# Substitutions in a nanobody against a bacterial Rieske protein

Target, a bacterial Rieske (2Fe-2S) protein: MFSHTGKLMAGARKFKVCSESELAEGSVRTLKIFARQIAVYKIGGAIHAMDGLCKHMNAPLATTGKIKGTKLICSWHGWEYDILTGECLNHSGIALRHYPVIIENGEIFVEFELNT

Starting nanobody (VHH): QVQLVESGGGSVQAGGSLRLSCAASGSTIINYLMGWYRQAPGKQRELVAAIYPSGGTVYADFVKGRFTISRDNAKNTVYLQMNSLKPEDTAVYYCKAILMNVRYNVPLEKYWGQGTQVTVSS

Modelled complex:
């Protein structure tokens, strides 16, 4: 199951997002766990998981953001993020965190520690 | 640990073509997400195109089918074929390598090249 580099993180939990077939190219899903939101995207055939709230005013990026080519654009105040790195393009020093994506039997999971 | 050297930049008339190359050393690029970024004067650096280890590609909207990213793992090199160039394509073009955890699609290490100037005159 895991890569030759070993397990991900001690204390991490695996959370189901959806099936692979349910996530089309250029589309997004939200994973909500308590107050935390994680946005899951399919871009260039690859699945990314990043912080789901815009760093400006906590706009929910899965519903208020748009993927345009290589950018994720928050519709509230126009904050733009590089879809590969999560780095904010128009406000330096700000970035969306990436989370591990796990695909098992055609199902997409995201892993993270609840207390971090 | 990875060093990236861009080449192929220069001056060209509008409508012309250039092919940029990014030669990598210090590690094979087979597990790297490779990208071309550009920065025009007074603007933020922006992603132009990227190619995953799988061969999947992503292009910025402004590319509009004019550029093609490709990789040659045997030569440890990534290319950007730039056709139908416009004055607004004038920028310094940077190669970026992002080491990906292949299993979990999480970026581990990031490396930049020094950049190559592309100037498109009208």
């Amino acid at each position: 199951m895991f890569s030759h580099t070993g397990k991900l993180m001690a204390g991490a939990r695996k959370f189901k997002v959806c099936s692979e077939s349910e996530l089309a190219e250029g589309s997004v899903r939200t994973l909500k766990i308590f107050a935390r939101q994680i946005a899951v995207y399919k871009i260039g055939g690859a699945i990314h998981a990043m912080d789901g709230l815009c760093k400006h005013m906590n706009a929910p990026l899965a519903t208020t953001g748009k993927i345009k080519g290589t950018k994720l654009i928050c519709s509230w105040h126009g904050w733009e993020y590089d879809i590969l790195t999560g780095e904010c393009l128009n406000h330096s020093g700000i970035a969306l965190r990436h989370y591990p994506v796990i695909i098992e039997n055609g199902e997409i999971f995201v892993e993270f520690e609840l207390n971090t | 640990q990875v060093q990236l050297v861009e080449s192929g930049g220069g001056s060209v008339q509008a409508g012309g073509s250039l092919r940029l190359s990014c030669a990598a050393s210090g590690s094979t690029i087979i597990n790297y997400l490779m990208g071309w970024y550009r920065q025009a004067p007074g603007k933020q650096r922006e992603l132009v195109a990227a190619i995953y280890p799988s061969g999947g590609t992503v292009y910025a909207d402004f590319v509009k089918g004019r550029f093609t990213i490709s990789r040659d793992n045997a030569k440890n090199t990534v290319y950007l074929q730039m056709n139908s160039l416009k004055p607004e394509d004038t920028a310094v073009y940077y190669c970026k390598a992002i080491l990906m955890n292949v299993r979990y699609n999480v970026p581990l290490e990031k490396y930049w090249g020094q950049g190559t100037q592309v100037t498109v005159s009208s």

The site combines target strand residues, including I43, A46 to H48, D82, V101 and I102, with loop residues such as T70, L84, T85, E87 and P100. The binder meets it with its CDR loops and part of its framework. Numbering runs sequentially along each chain, without an antibody scheme.

All structures and binding effects here are inferred by computation, not observed in experiments. Every substitution is in the binder, and each mutant is built on and compared with the working design, the best so far.

## CDR3 and CDR2

In CDR3, I98 grazes target T85. Y104 lies against target F2, L8, P100 and I102 and makes a backbone-to-backbone hydrogen bond with V101. Will I98T and Y104S let the binder engage the target more strongly?

Result: No, about as strongly, by prediction, so the starting sequence remains the working design. T98 has no steady contact, and binder Y52 loses a hydrogen bond to the target I43 backbone. S104 keeps target P100 and the V101 bond, which suggests that the ring is dispensable here.

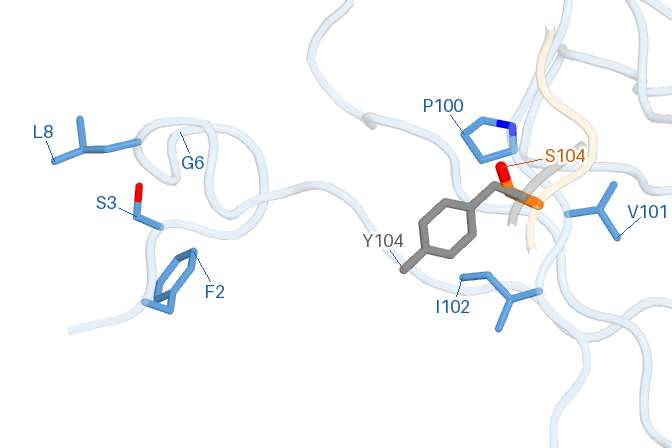
Y104S beside target F2, L8, P100, V101 and I102, with the old side chain gray, the new one orange and target residues blue. Here and below, any dashes link polar atoms that lie close in one sampled model; the text follows the consensus of the predictions, so the two can differ.

Y52 in CDR2 rests on target G44, A46 and H48, hydrogen bonding to H48 and the I43 backbone. R103 in CDR3 only brushes target V101. Do Y52S and R103W make this a weaker binder?

Result: Yes, far weaker in prediction, with no reliable placement on the target. Serine is probably too short to replace the tyrosine's contacts, though the bulky tryptophan may also contribute.

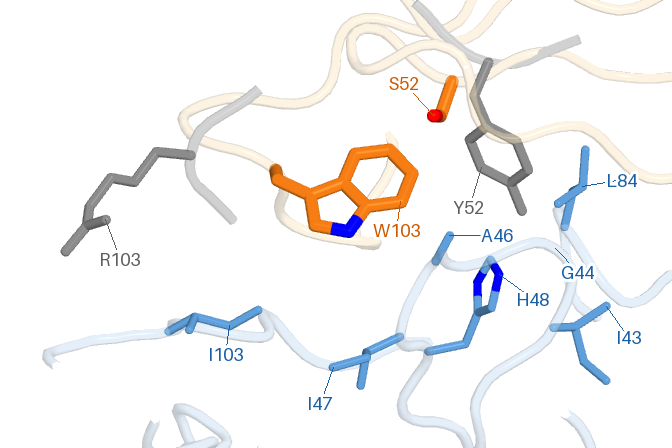
Y52S and R103W with target I43, G44, A46, I47 and H48.

A50 in CDR2 sits at the edge of target L84, while Y52 covers H48 and R103 skirts V101. Is the A50V, Y52D, R103Q mutant a weaker or stronger partner?

Result: Much weaker, the modelling suggests, and its position is uncertain. Aspartate puts a charge where a ring lay, a plausible cost that cannot be separated from the other substitutions.

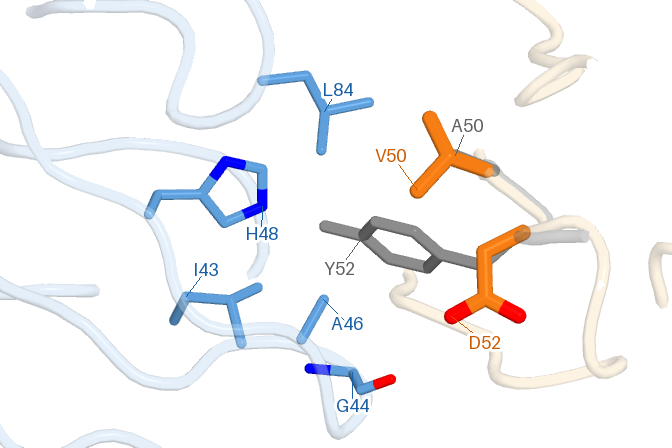
Y52D and A50V overlaid on the working design's pose, near target I43, A46, H48 and L84.

## Binder positions 58 and 110

In CDR2, G56 lightly touches target G44, and V58 contacts I43 and T70. K110 in CDR3 forms a salt bridge with target E87. Is binding worse or better with G56R, V58L and K110Y?

Result: Neither; predicted binding is about the same, and the mutant is not kept. R56 reaches target G45, L58 retains only T70, and Y110 lies against T85 and E87, hydrogen bonding to the latter. Elsewhere, binder I98 and N101 gain contacts while L47 and Y52 lose some, so gains and losses may cancel.

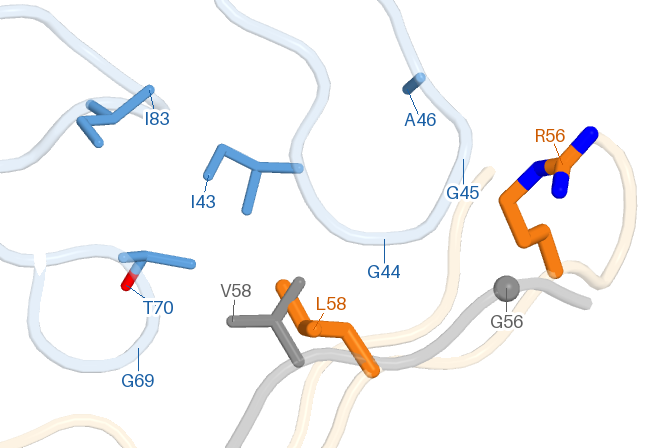
V58L and G56R near target I43, G44, G45 and T70.

V58 again starts against target I43 and T70, and K110 is paired with E87. Will V58I and K110L let the binder engage more strongly?

Result: No, it is predicted to engage less strongly. I58 adds target L84 to the valine's contacts, but L110 finds no lasting partner. The likely cost is a salt bridge given up with nothing in its place.

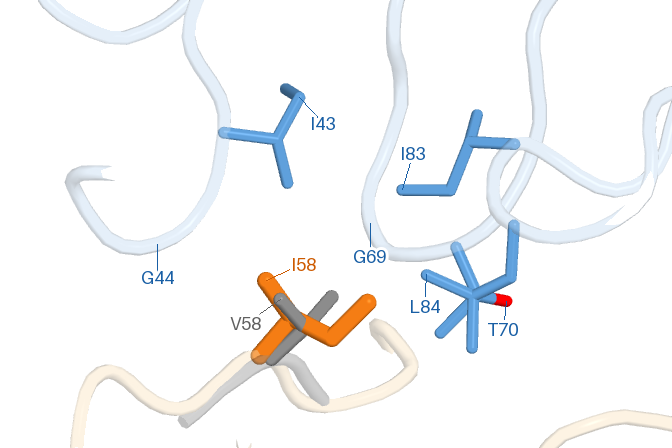
V58I among target I43, T70 and L84.

Do V58Y and K110F, replacing the same contacts with target I43, T70 and E87, make this a weaker binder?

Result: No, a stronger one in prediction, and it becomes the working design. Y58 spreads across target I43, G44, G69 and T70, while F110 lies against T85 and E87. Binder K96 gains a salt bridge with target D82, and binder I98 and P107 settle against T85, although L47, Y52 and D61 shed contacts. Broad rings may cover these patches better than aliphatic side chains do, but neither substitution is tested alone.

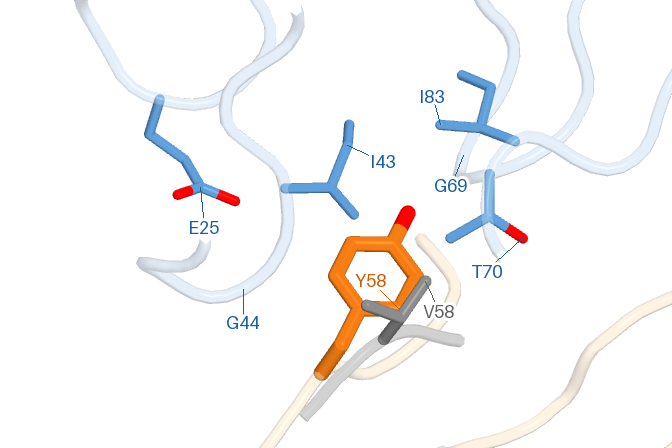
V58Y beside target I43, G44, G69 and T70.

## The strand at target V101

In the working design, G56 has no steady contact. Y104 touches target P100 and I102 and keeps its backbone bond with V101. Is the G56M, Y104R mutant a weaker or stronger partner?

Result: Far weaker, it appears from the prediction, which gives no dependable complex. A long, charged arginine may suit the nonpolar proline and isoleucine poorly, but methionine could share the blame.

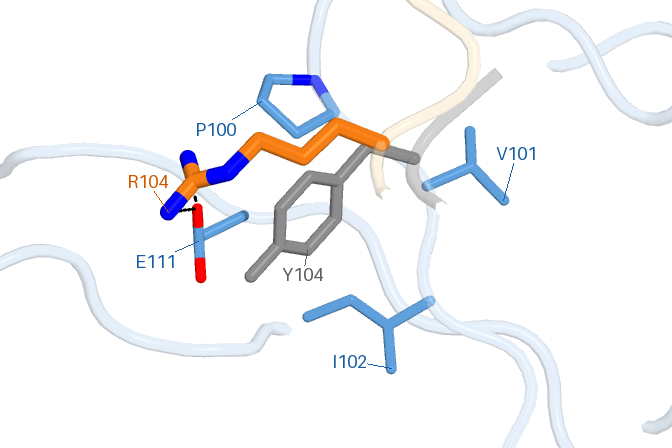
Y104R with target P100, V101, I102 and E111.

N101 in CDR3 has no regular partner, and Y104 still sits by target P100 to I102. Is binding worse or better with N101D and Y104R?

Result: Much worse, as computed. D101 makes no steady contact. R104 keeps target P100 and the V101 bond and gains a salt bridge with E111, but loses I102, while binder Y58 leaves target G44. These contacts do not explain so large a drop, especially as S104 also lacks I102. A new salt bridge evidently need not improve a design.

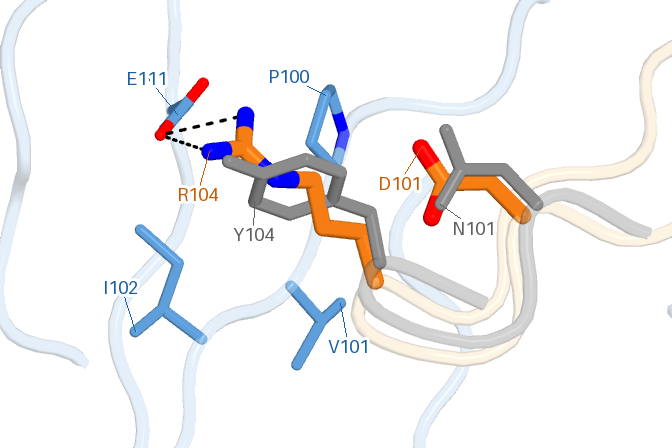
Y104R and N101D with target P100, V101, I102 and E111.

I29 in CDR1, like G56, has no stable target contact, whereas Y104 lies along the V101 strand. Will I29L, G56M and Y104R let the binder engage more strongly?

Result: No, far less strongly by prediction, with no trustworthy pose. I29L does not rescue the other two substitutions. Arginine at 104 is common to these three mutants, making it the likeliest cause.

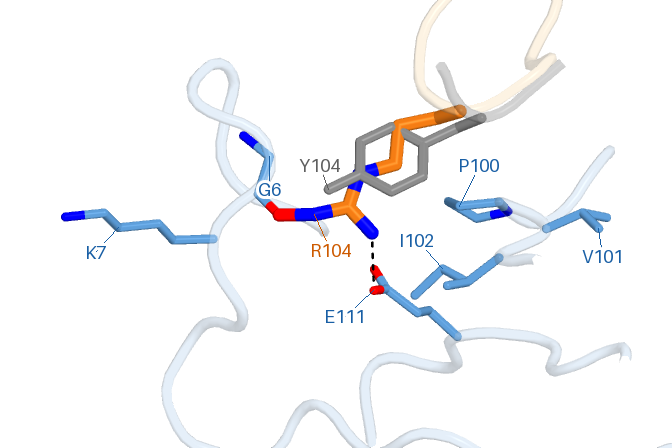
Y104R near target G6, K7, P100, I102 and E111.

## The patch around target T85

G56 makes no steady contact, I98 rests on target T85, and F110 covers T85 and E87. Do G56N, I98A and F110Y make this a weaker binder?

Result: No, a far stronger one in prediction, and all three carry into the working design. N56 has no regular partner, A98 only grazes target T85, and Y110 keeps the phenylalanine's contacts. The gains are in the framework: binder Y37 meets target D82, Q44 meets E80, and R45 makes a backbone hydrogen bond to K71. A smaller residue at 98 may let this face sit closer, and tyrosine may suit the polar patch, but no single substitution can be credited.

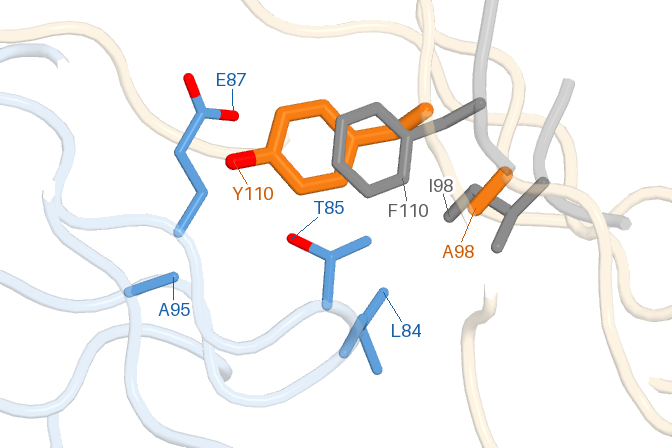
F110Y and I98A near target L84, T85, E87 and A95.

## Contacts around target H48 and P100

Y52 now rests on target A46 and H48 and hydrogen bonds to H48. Y58 covers target I43, G44 and T70, and P107 in CDR3 touches T85 and H98. Is the Y52F, Y58N, P107A mutant a weaker or stronger partner?

Result: Far weaker, according to a prediction that cannot place it reliably. The mutant removes a hydrogen-bonding hydroxyl, a broad ring and a loop-stiffening proline together, and any of these could matter.

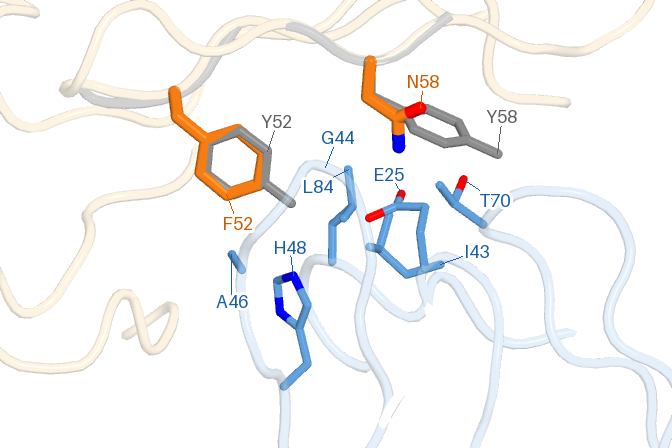
Y58N and Y52F overlaid on the working design's pose, near target I43, G44, A46, H48 and T70.

L33 in CDR1 contacts target L84, and Y52 holds A46 and H48. Is binding worse or better with L33I and Y52M?

Result: Much worse in the model, with no clear binding position. Methionine is hydrophobic but lacks the ring and hydroxyl that seem to suit target H48. Isoleucine's different branching may also disturb the L84 contact.

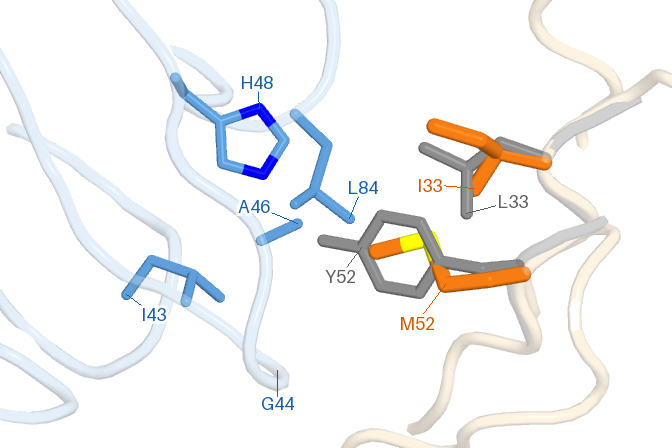
Y52M and L33I overlaid on the working design's pose, near target A46, H48 and L84.

R103 brushes target V101, Y104 lies against P100 and I102, and P107 touches T85 and H98. Will R103Q, Y104F and P107G let the binder engage more strongly?

Result: No, predicted engagement is far weaker, and the pose is uncertain. Since serine was tolerated at 104 earlier, the missing hydroxyl is a less likely cause than glycine loosening CDR3. An effect of R103Q remains possible.

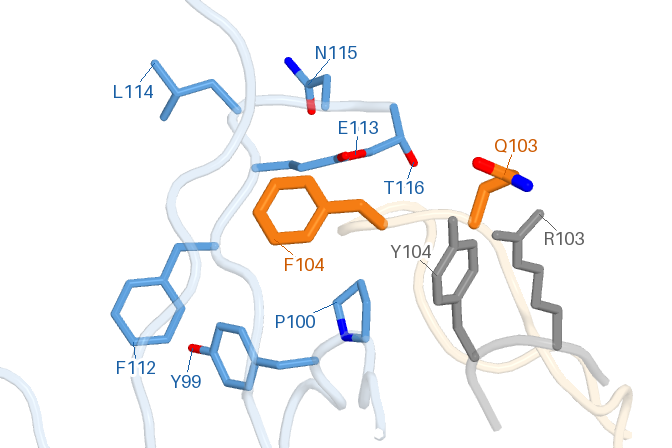
Y104F and R103Q overlaid on the working design's pose, near target Y99, P100 and F112 to T116.

Y52 bonds to target H48, and P107 sits against T85 and H98. Do Y52T and P107D make this a weaker binder?

Result: Yes, far weaker as modelled, with no credible complex. Threonine's hydroxyl probably cannot reach as far as tyrosine's, and aspartate trades a rigid, nonpolar ring for a charge.

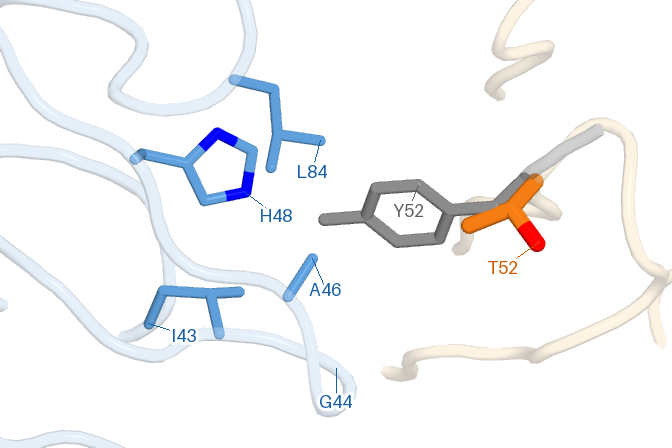
Y52T overlaid on the working design's pose, near target A46, H48 and L84.

Y104 runs beside target P100 to I102, N105 in CDR3 hydrogen bonds to the target I47 backbone, and Y110 covers T85 and E87. Is the Y104R, N105I, Y110H mutant a weaker or stronger partner?

Result: Much weaker, the prediction indicates, without a settled pose. Arginine at 104 is again suspect, isoleucine's side chain cannot hydrogen bond, and histidine offers a smaller ring.

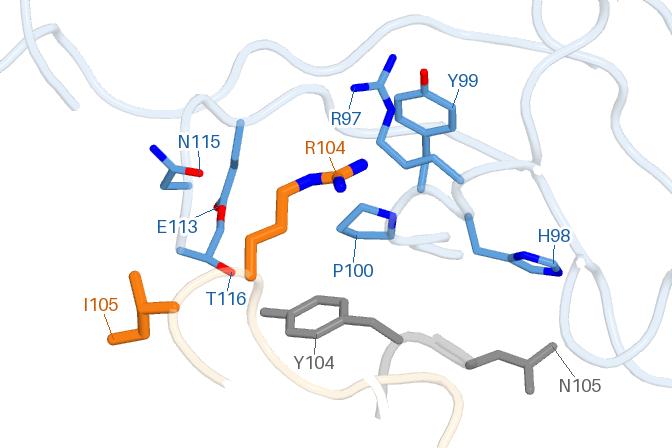
Y104R and N105I overlaid on the working design's pose, near target R97 to P100 and E113.

L33 contacts target L84, and N105 bonds to the target I47 backbone. Is binding worse or better with L33V and N105T?

Result: Far worse by prediction, and the binder cannot be placed with confidence. Both new side chains are shorter and branch near the backbone, so either may fall short of its partner.

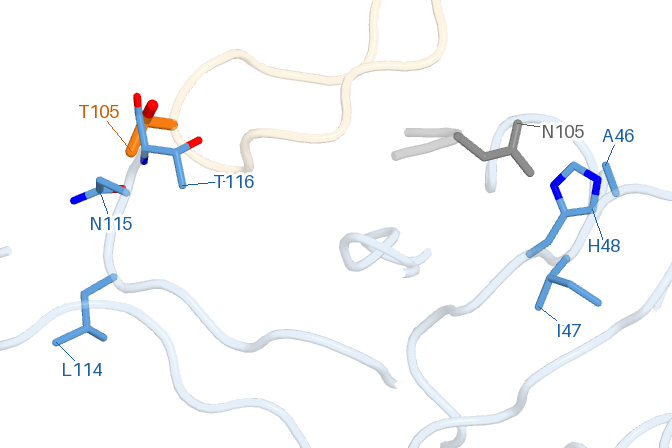
N105T overlaid on the working design's pose, near target A46, I47 and H48.

## What this target wants

The best design carries G56N, V58Y, I98A and K110Y. It is predicted to bind far better than the start, with a confidently modelled interface.

Final nanobody: QVQLVESGGGSVQAGGSLRLSCAASGSTIINYLMGWYRQAPGKQRELVAAIYPSGNTYYADFVKGRFTISRDNAKNTVYLQMNSLKPEDTAVYYCKAALMNVRYNVPLEYYWGQGTQVTVSS

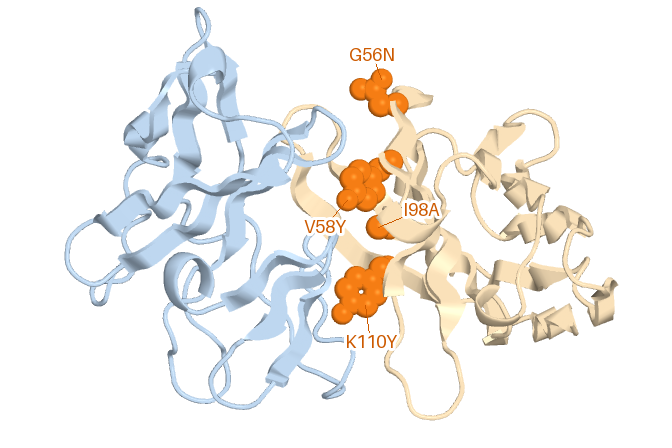
The whole final complex, with the target pale blue, the binder pale orange and side chains that differ from the start as orange spheres.

The predictions favor aromatic residues at two binder positions: tyrosine at 58 over target I43, G44 and T70, and tyrosine or phenylalanine at 110 over T85 and E87. Alanine at 98 and asparagine at 56 accompany the largest gain, though their separate roles are unknown. Binder Y37 and K96 supply polar partners for target D82, K96 also pairs with E87, and framework W112 contacts target E87 and L89.

They also favor keeping binder Y52 at target H48, L33 at L84, N105 at the I47 backbone and P107 at T85 and H98. Every mutant that alters one of these fares far worse, though always with other substitutions present, and the same is true of R103. Position 104 pairs with target V101 through its backbone and tolerates serine in the starting design. The predictions argue against arginine there, against leucine at 110, and against even conservative-looking replacements for Y52.